A nanobody against UPF0102 protein DWQ28_09275

We start with a 125-residue nanobody whose three CDR loops all reach its target, the UPF0102 protein DWQ28_09275 from Pseudomonadota. Every structure and binding effect here comes from computation and may be mistaken.

The target: MIRIIGQRWEVCAAQFLRTREVTTIASNVRSRFGEIDLVALDGDTLVFIEVKFRATSRFGPASFSVTKRQQRRIALTADVFRSQHVEYCHWHCRFDIIGFDQSEGQIRLTWLQAAFYNTE

The starting design: QVQLVESGGGSVQAGGSLRLSCAASGKTFRIFAMGWFRQAPGKEREGVAALITGIGYPYYADSVKGRFTVSLDNAKNTVYLQMNSLKPEDTALYYCAATSNGLTSGTRPSDFDYWGQGTQVTVSA

Predicted structure:
Amino acid sequence: MIRIIGQRWEVCAAQFLRTREVTTIASNVRSRFGEIDLVALDGDTLVFIEVKFRATSRFGPASFSVTKRQQRRIALTADVFRSQHVEYCHWHCRFDIIGFDQSEGQIRLTWLQAAFYNTE
Amino acid sequence: QVQLVESGGGSVQAGGSLRLSCAASGKTFRIFAMGWFRQAPGKEREGVAALITGIGYPYYADSVKGRFTVSLDNAKNTVYLQMNSLKPEDTALYYCAATSNGLTSGTRPSDFDYWGQGTQVTVSA
């Protein structure tokens, strides 16, 4: 149930990325460490994207974040993905957040590029 | 880039119905949301209805809630406005619009990048 609702916003995020010519190549990527919502190509950069939804926009776009624990899980899962896809294993990587805020029946999208880093 | 072509306008008596269509062509992958605006003589252009095309998430102006329905045919890249229970005050030039931006409001013309030429709707008493 909750996963189905989040999947709707992942579709919306993928649509938005397409308008920016950022091509989604995988979704709901899983490993024993965690999950990545979307994996995409932005030019020569491999981008790992976390999609977030908030029912209220009280906190502004810059307040979207991912905990240190979740950052580590995403980074480890990204390493697994790269090891399984030889065509991308040496590409530069970036970790993005796409957030959706609902306010007064309106939806606002925020794209935080390079929202956190893999410190490897 | 993106071209928008409206159709379905016309004249109708109060209480009647009309269905507007807007077909998008060109680089339609750039479209994030589509909507309908209207402008009556002597008035400012106002938002009527909009939706995020990928998920069909709609917005309606208070003045048309319950009477108008916005919908999408993804296969045809076509958005529709079903207008029921039409009133003389609905008389206006209706514009289709589209945007590639993350939508901040479905009612602000400044959020929309692409515009059609408009189709006239006239509702007589």

Numbering runs sequentially along each chain, without an antibody scheme. The binder sits across a target helix and the neighboring strands. In CDR1, Phe32 rests against the target's Cys12, Gln15, Phe16 and Leu109, while Arg30 forms a salt bridge with its Glu21. In CDR2, Ile55 covers the target's Arg8, Trp9, Val11 and Cys12. Both loops hydrogen-bond to the target's Gln15, and CDR3 to its Arg20. Each variant is built on, and compared with, the best so far, our working design.

1. The S105N variant looks, in the prediction, like neither a better nor a worse binder than the working design. In CDR3, Ser105 only grazes the target's Gln106, and the longer asparagine settles against it. That extra contact between polar side chains seems to add little, so serine stays.

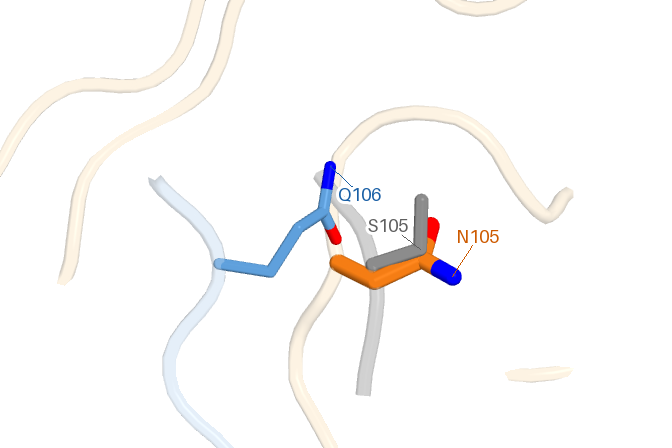
S105N beside the target's Gln106, with the old side chain gray, the new one orange and target residues blue, as in all the close-ups. Only one of the repeated predictions is pictured each time, with dashes for its possible hydrogen bonds; the discussion ignores those that don't recur across predictions.

2. With F29L+Y59T+S105H on the binder, predicted affinity falls sharply. Phe29 in CDR1 and Tyr59 in CDR2 normally lie against the target's Arg18 and Gln106, respectively, and the variant cannot be placed reliably. Losing two broad aromatic surfaces may be responsible, but we cannot separate that from the histidine.

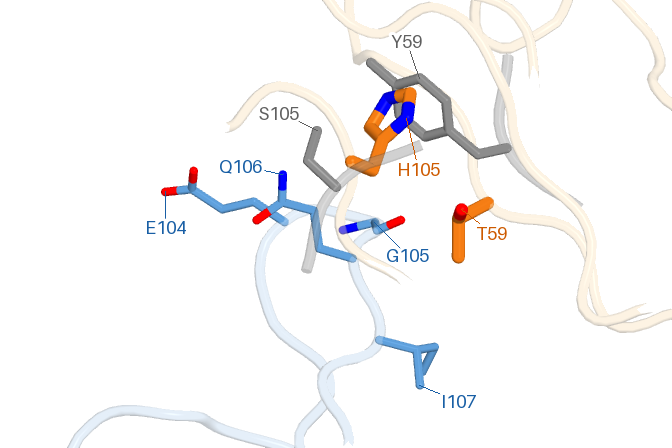
Y59T and S105H near the target's Glu104, Gly105, Gln106 and Ile107.

3. The L103E variant's computed affinity for the target increases. Leu103 in CDR3 brushes the target's Ile107, Arg108 and Leu109, whereas glutamate brushes only Leu109. Elsewhere, the binder's Tyr57 gains contact with the target's Arg8. Glutamate may suit an exposed spot near an arginine, but no salt bridge appears, and the contacts leave the gain largely unexplained. L103E joins the working design.

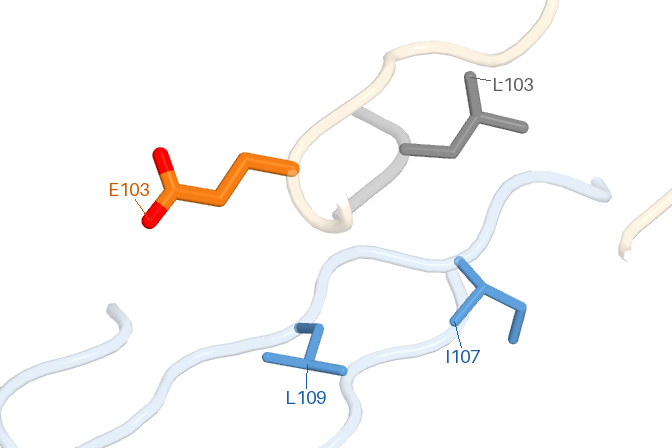
L103E alongside the target's Ile107 and Leu109.

4. Computationally, the binder carrying F29Y+S100D+G102S binds much less favorably than the working design. Before these edits, Phe29 touches the target's Arg18 and Glu21, and the CDR3 backbone at Ser100 and Gly102 hydrogen-bonds to the target's Arg20 and Leu109, respectively. Afterward, no dependable arrangement emerges. The new side chains might disturb that backbone, though no single edit can be blamed.

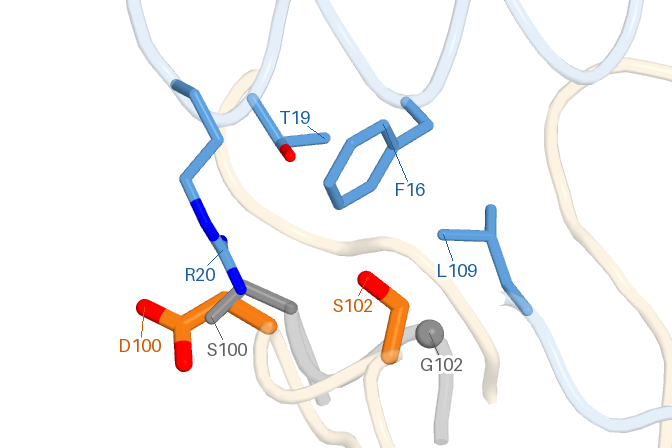
G102S and S100D near the target's Phe16, Thr19, Arg20 and Leu109.

5. Y57L+Y59F+T104V likely gives a better binder than the working design. Leu57 gives up tyrosine's hydrogen bond to the target's Gln102 and most of its packing. Phe59, however, spreads across the target's Gly105, Gln106 and Ile107, where tyrosine met only Gln106. Val104 turns threonine's glancing contact with Ile107 into packing and a backbone hydrogen bond. The binder's framework Lys65 also gains a salt bridge to the target's Glu104, and its Glu103 now leans on the target's Arg108. Greasier surfaces around Ile107 plausibly help, but the credit is shared, and all three edits carry forward.

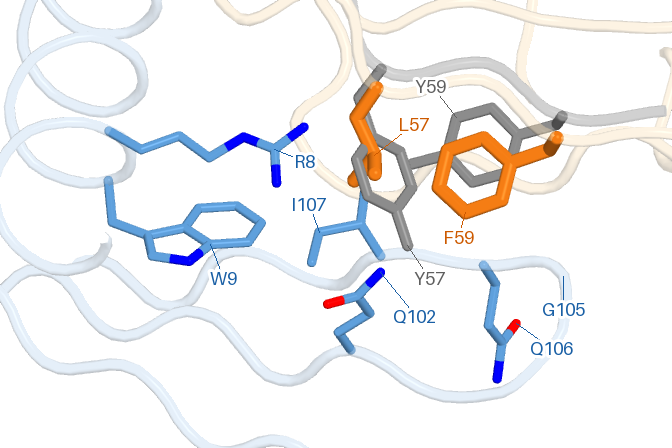
Y57L and Y59F among the target's Arg8, Trp9, Gln102, Gly105, Gln106 and Ile107.

6. If the binder takes on F32L, its engagement with the target will likely be severely impaired. Phe32 lies against Cys12, Gln15 and Phe16 on the target helix, and with leucine the model finds no convincing fit. Leucine is hydrophobic too, so the ring's size and flat shape probably matter. We keep phenylalanine.

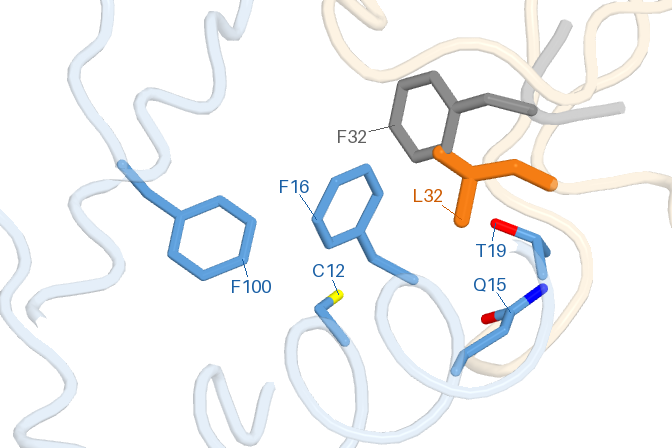
F32L facing the target's Cys12, Gln15, Phe16, Thr19 and Phe100.

7. The G54A+F59Y+V104N variant looks like a far worse binder than the working design in the model. In CDR2, Ala54 touches the target's Gln15 but lacks glycine's backbone hydrogen bond to it. Tyr59 keeps the ring's contacts and adds a hydrogen bond to the backbone of the target's Ile107. Asn104 loses valine's whole hold on Ile107, and CDR1 sheds contacts as well. A polar amide may be ill suited to that hydrophobic neighbor, although its effect is not isolated.

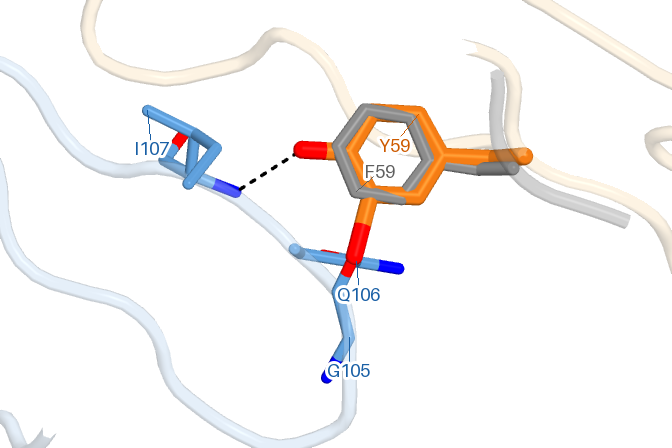
F59Y against the target's Gly105, Gln106 and Ile107.

8. With G54A alone on the binder, predicted affinity matches the working design's. This time the backbone bond to the target's Gln15 survives and alanine adds packing, while the binder's Phe32 loses touch with Gln15 and its Lys65 loses the salt bridge. Gains and losses may cancel, and glycine stays. This suggests that the previous drop involves the other edits or their combination with alanine.

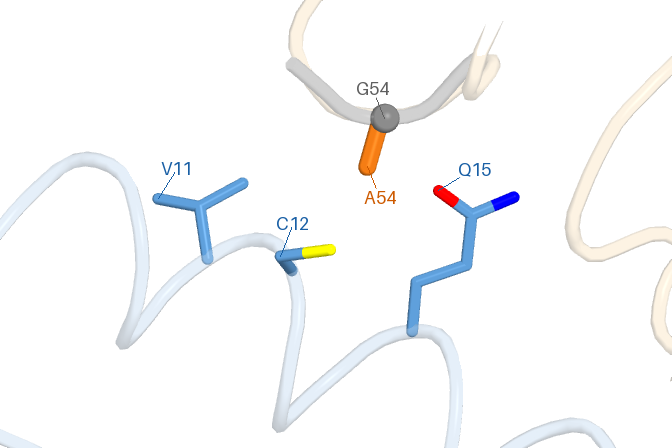
G54A beside the target's Val11, Cys12 and Gln15.

9. The I55T variant's computed affinity decreases steeply. Isoleucine spans the target's Arg8, Trp9, Val11 and Cys12, but the smaller, polar threonine misses Trp9 and Val11. The binder's Phe32 also comes away from the target's Gln15. We can infer that filling this largely hydrophobic patch helps seat CDR1 too, and Ile55 remains.

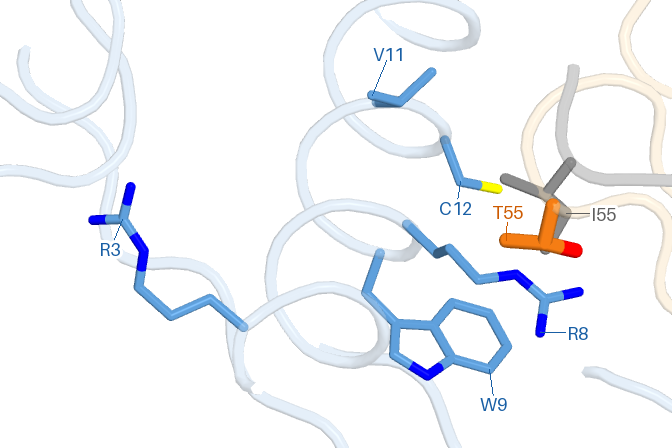
I55T at the target's Arg8, Trp9, Val11 and Cys12.

10. Computationally, the binder carrying E103F binds comparably to the working design. Like glutamate, phenylalanine lies along the target's Arg108, and it also reaches Gln106, while the binder's Lys65 loses its salt bridge. Negative charge therefore seems dispensable here, perhaps because a ring can also partner arginine. With nothing gained, glutamate stays.

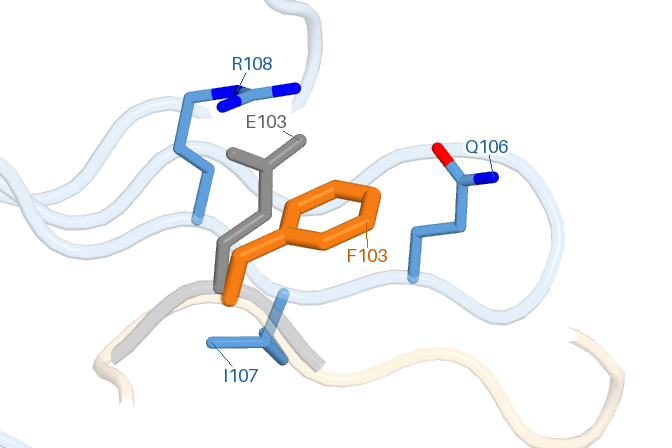
E103F beside the target's Gln106, Ile107 and Arg108.

11. G56P+F59H+G102T likely makes a much poorer binder than the working design. Gly56 in CDR2 normally just skims the target's Arg8, Phe59 covers its Gly105 through Ile107, and Gly102 bonds to its Leu109 backbone. The variant's position is too uncertain to read contacts from. Proline restricts a loop, histidine is more polar than phenylalanine, and threonine adds bulk, so any of them could contribute.

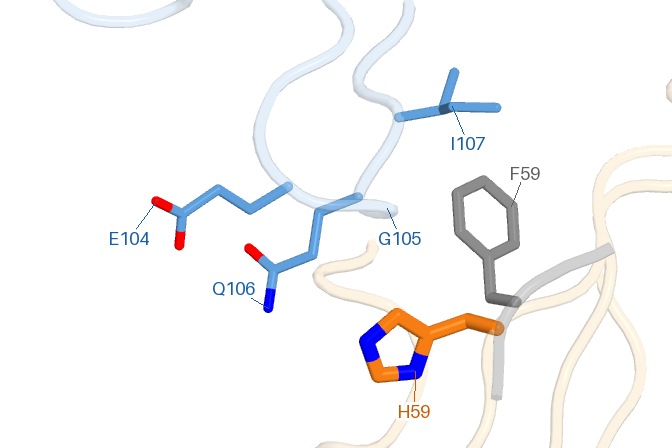
F59H near the target's Glu104, Gly105, Gln106 and Ile107.

12. If the binder takes on G102A+S105R+G106R, its engagement will likely be impaired. Ala102 keeps the backbone bond to the target's Leu109 and adds packing there and with Phe16. Arg106 preserves glycine's backbone bond to the target's Gly105, while Arg105 trades serine's hydrogen bond to that residue for contact with Gln106. That lost bond, or two bulky positive side chains in CDR3, could be the cost, but the contacts do not settle it.

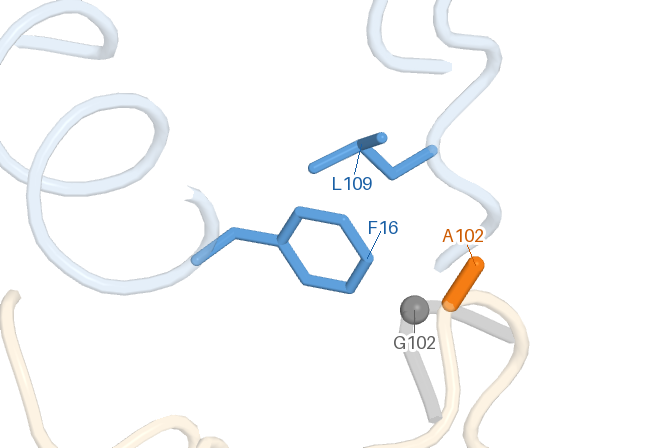
G102A against the target's Phe16 and Leu109.

13. The I55L+F59N+R108A variant looks computationally like a far worse binder than the working design. Leu55 misses the target's Trp9, as threonine did. Asn59 keeps only a faint touch on the target's Gly105, giving up the ring's packing. The binder's Arg108, in CDR3, only grazes the target's Gln106, and alanine makes no lasting contact. The two CDR2 losses are the likelier causes, though neither is tested alone.

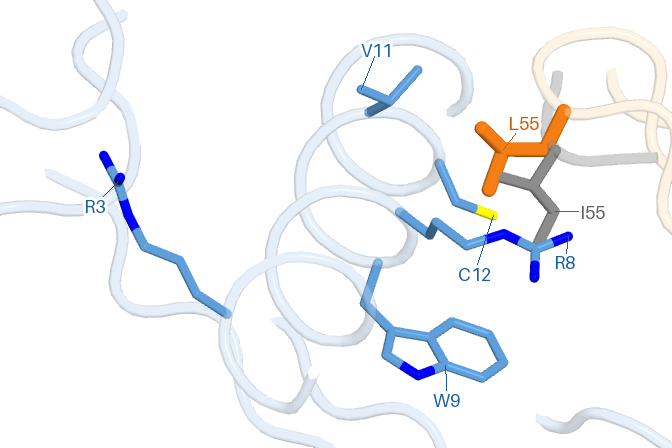
I55L at the target's Arg8, Trp9, Val11 and Cys12.

14. With F32I on the binder, predicted affinity drops far below the working design's. As with leucine, no trustworthy complex emerges. Apparently a branched aliphatic side chain cannot replace the ring against the target's Cys12, Gln15 and Phe16.

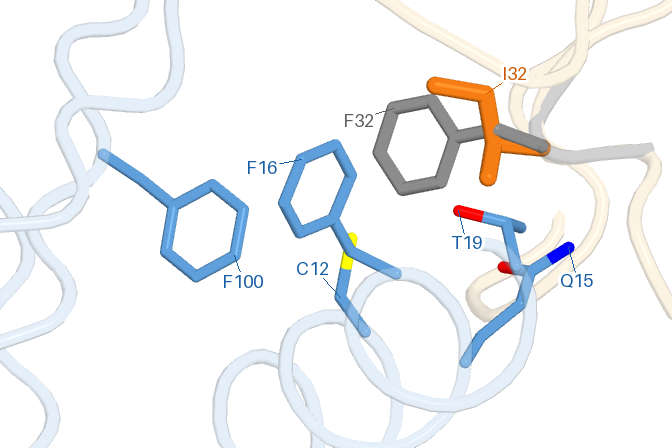
F32I, laid onto the earlier design's pose, near the target's Cys12, Gln15, Phe16, Thr19 and Phe100.

15. The F32Y+F59L+E103R variant's computed affinity decreases greatly. Tyr32 still meets the target's Cys12 and Phe16 but loses both packing and a hydrogen bond with Gln15. Leu59 keeps the target's Gly105 and Ile107 but misses Gln106. Arg103 puts positive charge beside the target's Arg108, where glutamate was negative. Poorer fit and repulsion are both plausible, and we cannot apportion them.

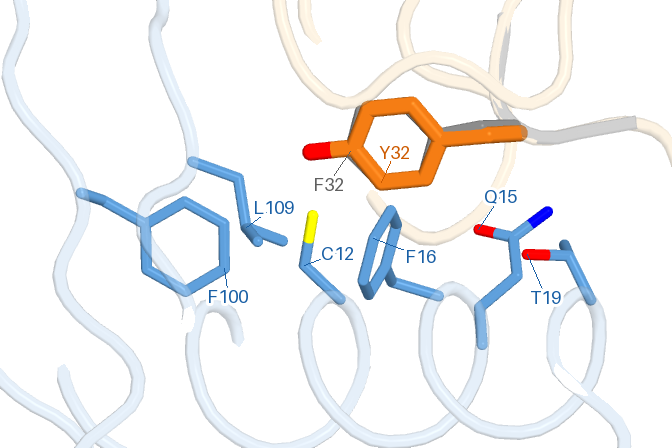
F32Y facing the target's Cys12, Gln15, Phe16, Thr19, Phe100 and Leu109.

The best design overall is variant 5, which carries Y57L+Y59F+L103E+T104V. It is predicted to bind far better than the start, and its interface is modelled with confidence.

The final design: QVQLVESGGGSVQAGGSLRLSCAASGKTFRIFAMGWFRQAPGKEREGVAALITGIGLPFYADSVKGRFTVSLDNAKNTVYLQMNSLKPEDTALYYCAATSNGEVSGTRPSDFDYWGQGTQVTVSA

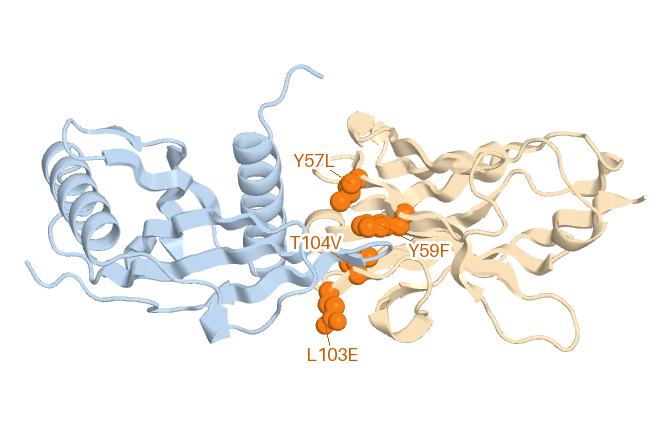
The final complex, with the target pale blue, the binder pale orange and the side chains that differ from the start as orange spheres.

So what does this target want? On its helix, the predictions favor the binder's Phe32 against Cys12, Gln15 and Phe16, and Ile55 across Arg8, Trp9, Val11 and Cys12. Single edits argue against aliphatic replacements at 32 and against threonine at 55. Around these anchors, the binder keeps hydrogen bonds to the target's Gln15 and Arg20 and a salt bridge from Arg30 to the target's Glu21.

Along the target's strand, the predictions favor hydrophobic Phe59 and Val104 around Ile107, introduced together with Leu57, and a CDR3 backbone that pairs with the target's Gly105, Ile107 and Leu109. Binder position 103 does about equally well with glutamate or phenylalanine. More tentatively, since the evidence comes from combined edits, they favor keeping the binder's Gly102 and avoiding smaller or polar side chains at 59, asparagine at 104, and positive charge next to the target's Arg108.